A nanobody against a flavobacterial STAS/SEC14 domain protein

The nanobody covers a patch on a STAS/SEC14 domain-containing protein from Flavobacteriales, formed by a helix and the loops beside it. The helix presents greasy and aromatic side chains among lysines and glutamates, while the loops offer a mixture of polar and nonpolar groups. All structures and outcomes here are computed: each verdict comes from a prediction of the interface, and none from an experiment.

Target sequence: MPKSETSILKISKHQETTDLGLLYFFDNYVIAEFNEGVKVNFISFEPCHRLIKKAFGEQDFGFISNRVNSYSIDITEAYLFNKAFPNAKTYATVTYNLSSKKVTEIENHFFKFNKQDFNSLAEAITWVRQTLEK

Starting nanobody (VHH) sequence: QVQLQESGGGVVGPGGSLRLACAFSGRTSSIKAIAWFRQTPGEERDFVAAISWKNGITSYGDFVEGRFTITRDNAKNTVNLQMNFLKPEDTADYYCAALAIGPNGGRVLYWGQGTQVTVSS

Here is the predicted structure of the unmutated complex.
Amino acid sequence: MPKSETSILKISKHQETTDLGLLYFFDNYVIAEFNEGVKVNFISFEPCHRLIKKAFGEQDFGFISNRVNSYSIDITEAYLFNKAFPNAKTYATVTYNLSSKKVTEIENHFFKFNKQDFNSLAEAITWVRQTLEK
Amino acid sequence: QVQLQESGGGVVGPGGSLRLACAFSGRTSSIKAIAWFRQTPGEERDFVAAISWKNGITSYGDFVEGRFTITRDNAKNTVNLQMNFLKPEDTADYYCAALAIGPNGGRVLYWGQGTQVTVSS
Repeated sequence: MPKSETSILKISKHQETTDLGLLYFFDNYVIAEFNEGVKVNFISFEPCHRLIKKAFGEQDFGFISNRVNSYSIDITEAYLFNKAFPNAKTYATVTYNLSSKKVTEIENHFFKFNKQDFNSLAEAITWVRQTLEK
Repeated sequence: QVQLQESGGGVVGPGGSLRLACAFSGRTSSIKAIAWFRQTPGEERDFVAAISWKNGITSYGDFVEGRFTITRDNAKNTVNLQMNFLKPEDTADYYCAALAIGPNGGRVLYWGQGTQVTVSS
């Protein structure tokens, strides 16, 4: 991640630490930065689910996965994530190398969200904010 | 680590069919999905299709438009891509890839060597 983009995370309303990694909360979107080597599945994501529900309730929100680290995602549970977050209006992924981009591309084909891939955190935030204003 | 080998490429006329196979071996228990990509010279690899290993759910790139079918054969450790109604635009090197969990617990993508598909008029 470019050093110029780390200041974006500093202006979040608040930050939460979980076993998966960090969540950065803004007014109507959340940025997730999960740790190297974690295993993301429906069970391990539950603390994140609870924090997101507390932050946004039933309000429309955007999710940004800022993939500065490599971790596994259980794609066979994609339907559970789709059902758990009916008010997630965007799913943005930010990847920083070609290998991560191709892995993310495969995974995203299994999830039914309004989703888009980006090479920059600032571009992802712009897209999420514009989509949520509609 | 996972080894992959494609087969079944060749030359076919427009509207024809080909069936590609991807044989895999090694640490196959680490595989979470098998995907097909294609590449023309000077371009990045484009997503064609994927199948999740555990539950067999499939997904396709938009350009496929129902013409290709990805399937798996658990007994033979293979994944097949049936390609019908082939167009000249489908001419490319076709690669299979295994999305797996690597030694450090992160995601890793293993690639095969590719098989050429040529659709000529």

Residues are numbered sequentially along each chain, without an antibody numbering scheme. Substitutions are always in the binder. Each candidate is built on the running best and compared with it, beginning with the starting design.

Candidate 1. I57P places proline in CDR2, where the binder's Ile57 rests against Phe110 on the target helix. The substitution is predicted to weaken binding, and the starting design remains the running best. The complex cannot be modelled reliably, so there are no new contacts to explain the result. Proline restricts the backbone and removes an amide hydrogen, but whether either matters here is unknown.

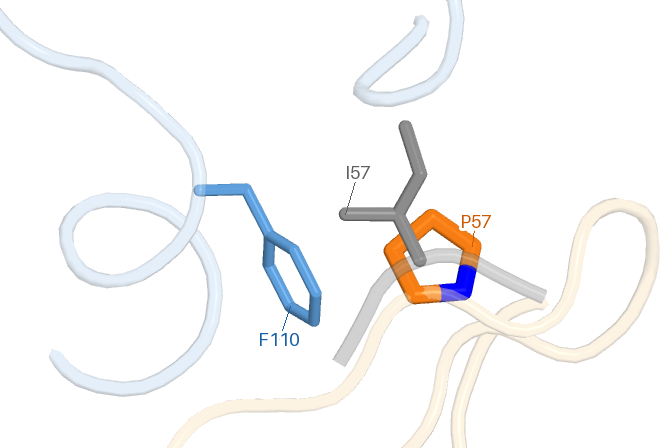
I57P beside the target's Phe110, with the old side chain in gray, the new one in orange and target residues in blue. Here and below, any dashes link polar atoms that lie close in one sampled model; a bond that most other predictions lack is treated as absent in the text.

Candidate 2. G105Y adds an aromatic ring in CDR3, at a glycine that only grazes the target's Gly37, Val38 and Ser72. Predicted binding is essentially unchanged, and the substitution is not kept. The tyrosine lies against the target's Lys39, while a hydrogen bond between the binder's Arg107 backbone and the target's Ser70 disappears. There appears to be room for a ring, although the gain and the loss may cancel.

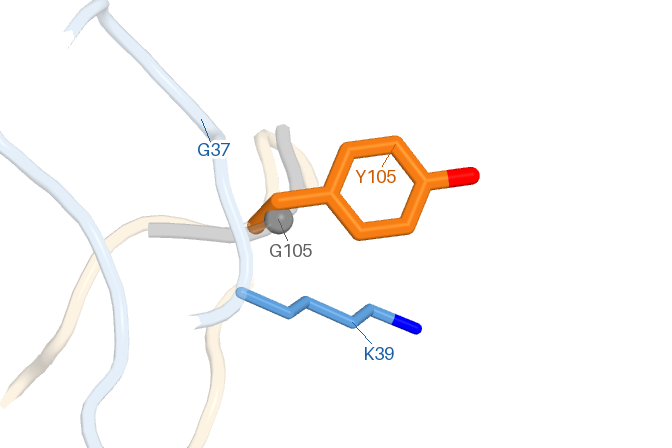
G105Y with the target's Gly37 and Lys39.

Candidate 3. N104Y changes the preceding CDR3 residue, an asparagine in glancing contact with the target's Glu36 and Gly37. This candidate is predicted to weaken binding and is set aside. It yields no dependable binding geometry, and the faint original contacts do not account for the loss. One possibility is that asparagine helps shape the loop, since it adopts turn conformations more readily than tyrosine does.

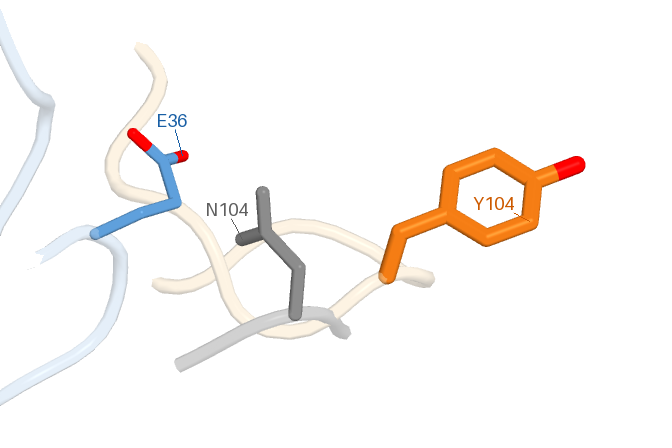
N104Y with the target's Glu36.

Candidate 4. A35F enlarges a CDR1 residue whose methyl group sits against the target's Ile106. The change is predicted to weaken binding, so alanine stays. The prediction does not settle on a trustworthy complex. Because alanine already reaches the helix, a phenyl ring probably needs more space than exists, however well its hydrophobic character matches isoleucine.

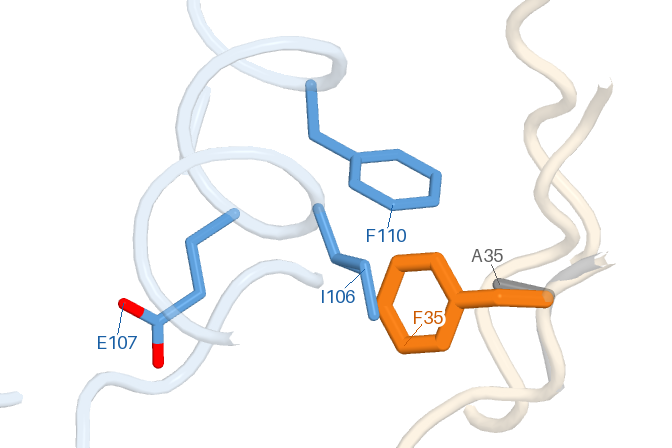
A35F laid onto the earlier design's pose, with the target's Ile106, Glu107 and Phe110.

Candidate 5. K32Q+A33V alters two adjacent CDR1 residues. The binder's Lys32 only brushes the target's Ile75, and its Ala33 makes marginal contact with the target's Ile75 and Ile106. The pair is predicted to strengthen binding and becomes the running best. Gln32 now forms a hydrogen bond to the backbone of the target's Ile73, and Val33 nestles among the target's Ile75, Ile106 and Phe110. Elsewhere the binder's Phe47, Ser52 and Asn55 lose their packing against the target's Ile106, Ile75 and Thr76, respectively. The amide plausibly anchors the target loop while valine fills a hydrophobic gap, but this candidate cannot divide the credit between them.

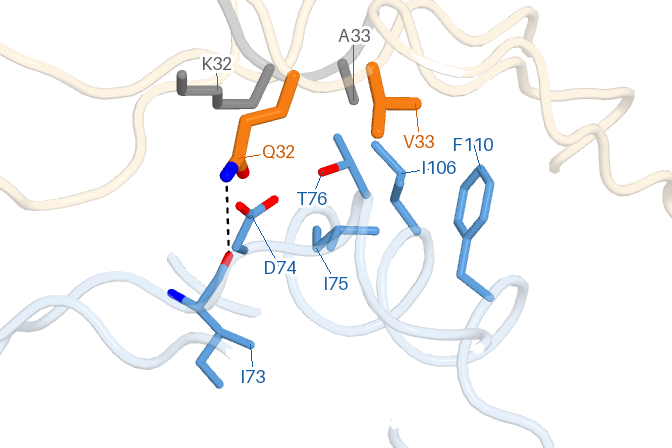
K32Q+A33V with the target's Ile73, Asp74, Ile75, Thr76, Ile106 and Phe110.

Candidate 6. L109N puts a polar amide in place of a CDR3 leucine that lies against the target's Lys102 and Ile106. It is predicted to weaken binding sharply and is discarded. No credible arrangement of the two proteins emerges. Leucine likely suits this site because it covers both the isoleucine and the hydrocarbon stem of the lysine, whereas asparagine offers little nonpolar surface and is costly to bury without hydrogen-bond partners.

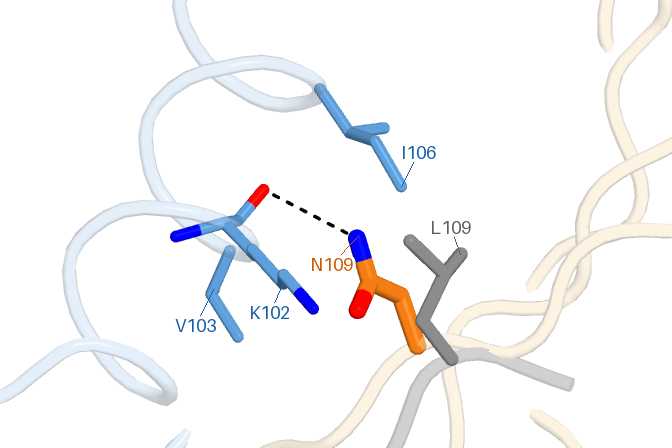
L109N with the target's Lys102, Val103 and Ile106.

Candidate 7. G106Y introduces a large side chain at a CDR3 glycine that skims the target's Ser70 and Tyr71. The predicted result is much weaker binding, and glycine is retained. The binder's placement becomes uncertain. The ring may collide with the target, or the loop may need a backbone conformation that glycine alone adopts easily. Sparse contacts do not necessarily mean spare room.

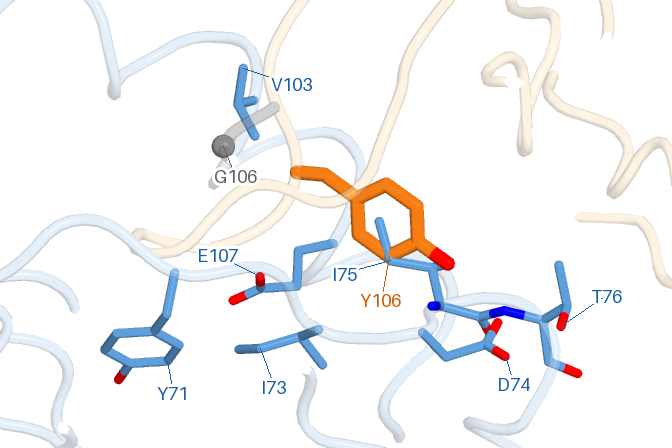
G106Y laid onto the earlier design's pose, with the target's Tyr71, Ile73, Asp74, Ile75, Thr76, Val103 and Glu107.

Candidate 8. S59A removes the hydroxyl from a CDR2 serine that touches the target's His109 and hydrogen-bonds to its backbone. Predicted binding stays about level, and the running best keeps its serine. Alanine contacts the target's His109 and Phe110. The binder's Asn55 regains its packing against the target's Thr76, while the binder's Val33 loses contact with the target's Ile106. The hydrogen bond seems dispensable, perhaps because the added nonpolar contact compensates for it.

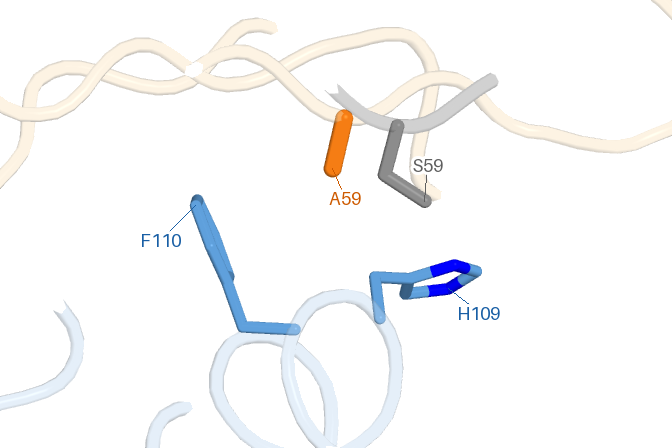
S59A with the target's His109 and Phe110.

Candidate 9. G105K+L109S changes two CDR3 positions. The binder's Gly105 lightly touches the target's Tyr71 and Ser72, and its Leu109 leans on the target's Lys102 and Ile106. Together the substitutions are predicted to weaken binding, and neither is carried forward. The new lysine makes only fleeting contacts, and the serine reaches the target's Lys102 but not its Ile106. The binder's Arg45 trades a backbone hydrogen bond with that Lys102 for a salt bridge with the target's Glu105, and the binder's Arg107 gains a hydrogen bond to the target's Tyr71 backbone. Lost hydrophobic cover would agree with L109N, although the two substitutions are not separated here.

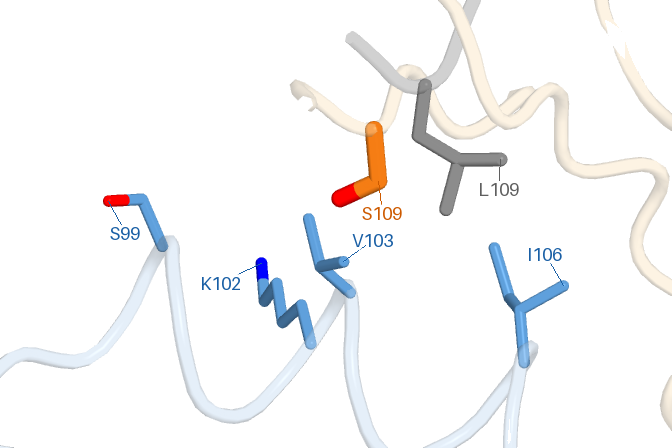
L109S with the target's Ser99, Lys102, Val103 and Ile106.

Candidate 10. Q32I exchanges the CDR1 glutamine, which hydrogen-bonds to the backbone of the target's Ile73, for a branched hydrocarbon. The exchange is predicted to weaken binding, so Gln32 remains. Isoleucine merely grazes the target's Ile75, and the binder's Asn55 loses a hydrogen bond to the target's Thr76 backbone. New contacts from the binder's Arg107 to the target's Tyr71, and from the binder's Leu109 to the target's Val103, do not compensate. Despite the isoleucines in this target loop, the useful partner for binder position 32 appears to be the polar backbone.

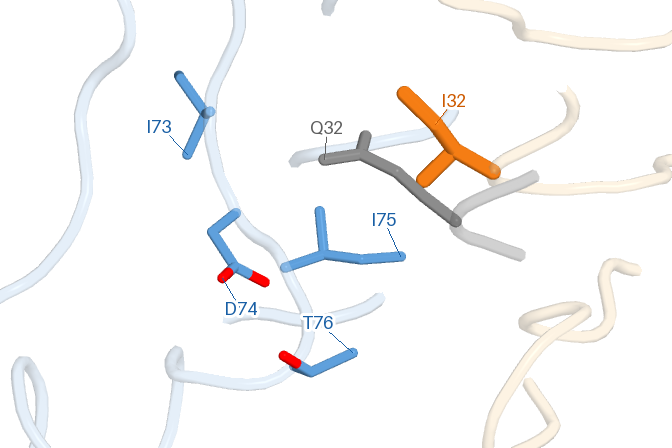
Q32I with the target's Ile73, Asp74, Ile75 and Thr76.

Candidate 11. V33Y enlarges the CDR1 valine seated among the target's Ile75, Ile106 and Phe110. Binding is predicted to weaken greatly, and valine stays. The modelled complex is too uncertain to show new contacts. A hollow that accommodates alanine or valine is probably too shallow for tyrosine, whose ring would force the surfaces apart.

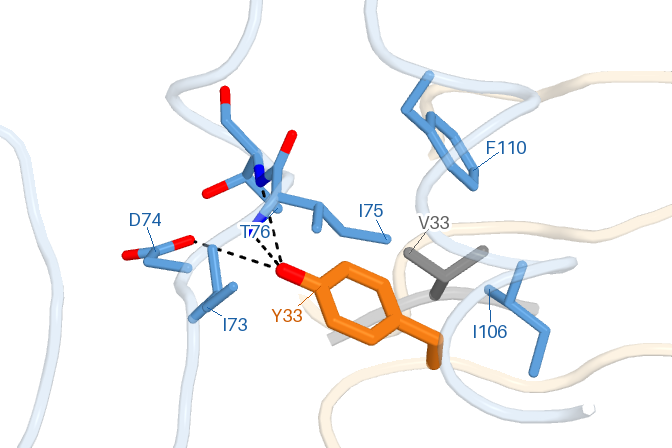
V33Y with the target's Ile73, Asp74, Ile75, Thr76, Ile106 and Phe110.

Candidate 12. S52K brings a long, positively charged side chain to a CDR2 serine that makes slight contact with the target's Thr76 and Phe110. This is predicted to weaken binding severely and is not adopted. No reliable docking results. Lysine is likely too large for the position, and its charge would be poorly accommodated beside the target's hydrophobic cluster.

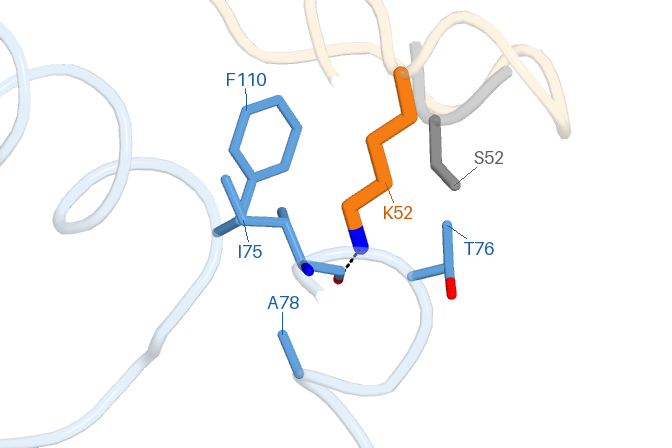
S52K with the target's Ile75, Thr76, Ala78 and Phe110.

Candidate 13. R107S shortens a CDR3 arginine that touches the target's Ser72 and Val103, forms a salt bridge with the target's Glu107, and lies near the like charge of the target's Arg67. The substitution is predicted to strengthen binding substantially, giving a new running best. Ser107 keeps the Val103 contact and hydrogen-bonds to the backbone of the target's Tyr71 through both its side chain and its own backbone. The binder's Gln32 also gains packing and a hydrogen bond to the backbone at the target's Ile75. Removing bulk and charge repulsion probably lets the loops sit closer, which would outweigh the lost ion pair. A salt bridge has to be judged along with the other charges around it.

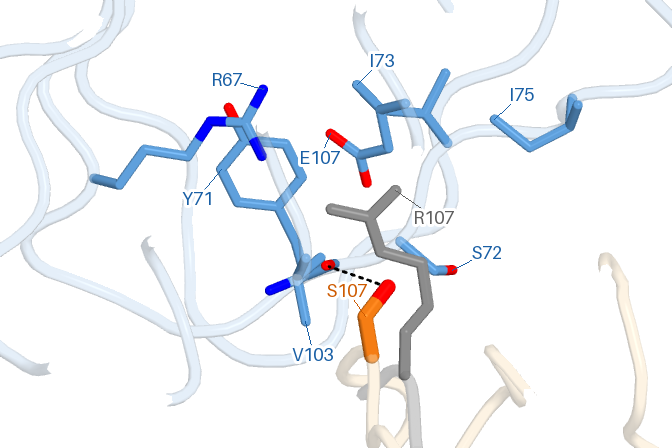
R107S with the target's Arg67, Tyr71, Ser72, Ile73, Ile75, Val103 and Glu107.

Candidate 14. W53L replaces a CDR2 tryptophan that has no persistent contact with the target. The prediction shows no appreciable change in binding, and tryptophan is kept. Leucine does not engage the target either. The binder's Lys54 gains contact with the target's Thr76, while its Gln32 and Val33 lose packing against the target's Ile75, and its Leu109 against the target's Ile106. The side chain at binder position 53 probably lies outside the working interface.

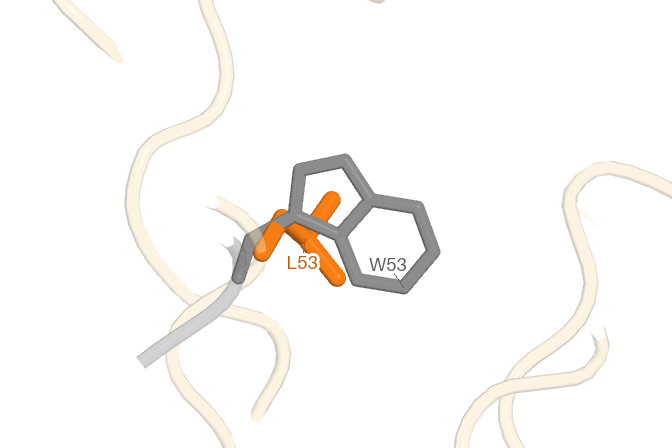
W53L, with no target residue close enough to be drawn.

Candidate 15. G105I+L109Y enlarges two CDR3 residues. In the running best, the backbone of the binder's Gly105 hydrogen-bonds with the target's Ser72, and the binder's Leu109 covers the target's Lys102 and Ile106. The combination is predicted to weaken binding by a wide margin and is dropped. The complex cannot be placed with any assurance. Branched isoleucine might distort the hydrogen-bonded backbone, or tyrosine might overfill the leucine's site. Either could be responsible, and the earlier tolerance of G105Y came in a different background.

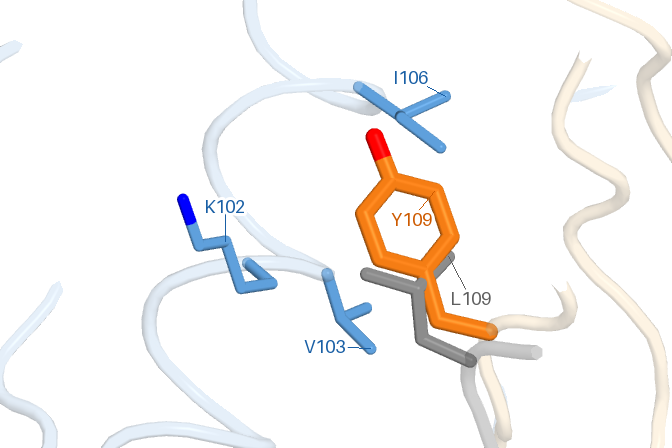
L109Y with the target's Lys102, Val103 and Ile106.

Candidate 16. I57P is applied to a running best that now carries K32Q+A33V+R107S, with the binder's Ile57 still resting against the target's Phe110. Here it is predicted to strengthen binding, and it is carried forward. Proline preserves the Phe110 contact, and the only other change is that the binder's Leu99 no longer touches the target's Ile106. These contacts do not explain the gain. Proline may stiffen CDR2 in a shape that helps only once CDR1 and CDR3 are better seated. The contrast with candidate 1 shows that a substitution's predicted effect can reverse with its background.

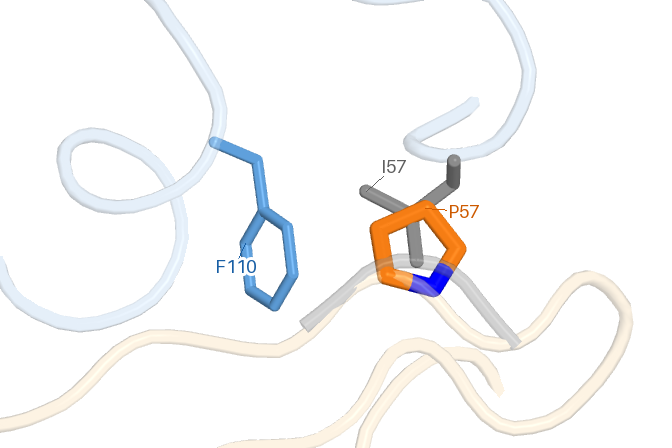
I57P with the target's Phe110.

Candidate 17. Q32L substitutes leucine for the CDR1 glutamine, which now hydrogen-bonds to the backbone at the target's Ile73 and Ile75 and also lies against Ile75. The candidate is predicted to weaken binding and is not kept. Leucine only brushes those isoleucines. The binder's Leu99 regains contact with the target's Ile106, but its Phe37 and Ile101 lose contact with the target's Lys102 and Ser72, respectively. As with Q32I, a hydrocarbon of similar size apparently cannot replace the amide's hydrogen bonds.

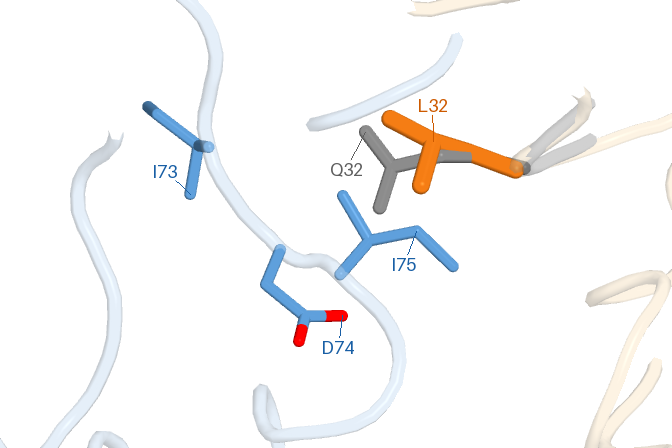
Q32L with the target's Ile73, Asp74 and Ile75.

The best design overall is candidate 16, which carries K32Q+A33V+I57P+R107S. It is predicted to bind much more strongly than the starting design, and its interface is modelled with confidence.

Final sequence: QVQLQESGGGVVGPGGSLRLACAFSGRTSSIQVIAWFRQTPGEERDFVAAISWKNGPTSYGDFVEGRFTITRDNAKNTVNLQMNFLKPEDTADYYCAALAIGPNGGSVLYWGQGTQVTVSS

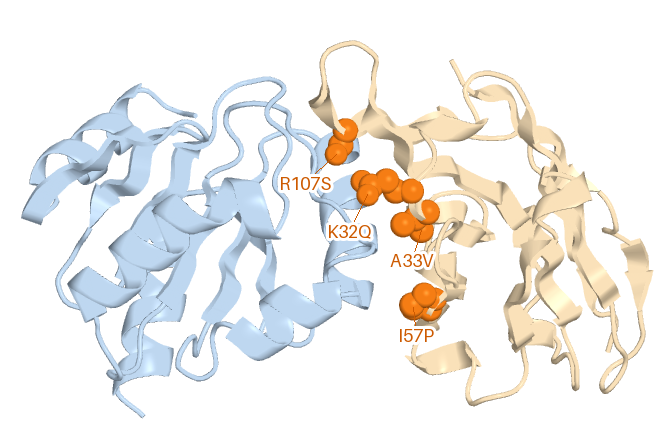
The whole final complex, with the target in pale blue, the binder in pale orange and the side chains that differ from the start as orange spheres.

On this target, the predictions favor closely fitted nonpolar side chains over the hydrophobic surface formed by Ile75, Ile106, Phe110 and the stem of Lys102. The binder supplies them through Val33, Ala35 and Leu109, supported by the framework's Phe37. Proline at binder position 57 suits the target's Phe110, but is favored only in the improved background.

Along the target loop from Ser70 to Thr76, the predictions favor hydrogen bonds, chiefly to the backbone. These call for an amide such as glutamine at binder position 32 and a small, uncharged serine at 107, with further bonds from the binder's Asn55 and the backbone of its Gly105.

The predictions argue against bulky side chains at binder positions 33, 35, 52 and 106, tyrosine at 104, a hydrocarbon at 32, a small polar residue at 109, and arginine at 107 near the target's Arg67. Binder positions 53 and 59 tolerate the substitutions tried, as does 105 with tyrosine alone, but none of those changes brings a predicted gain.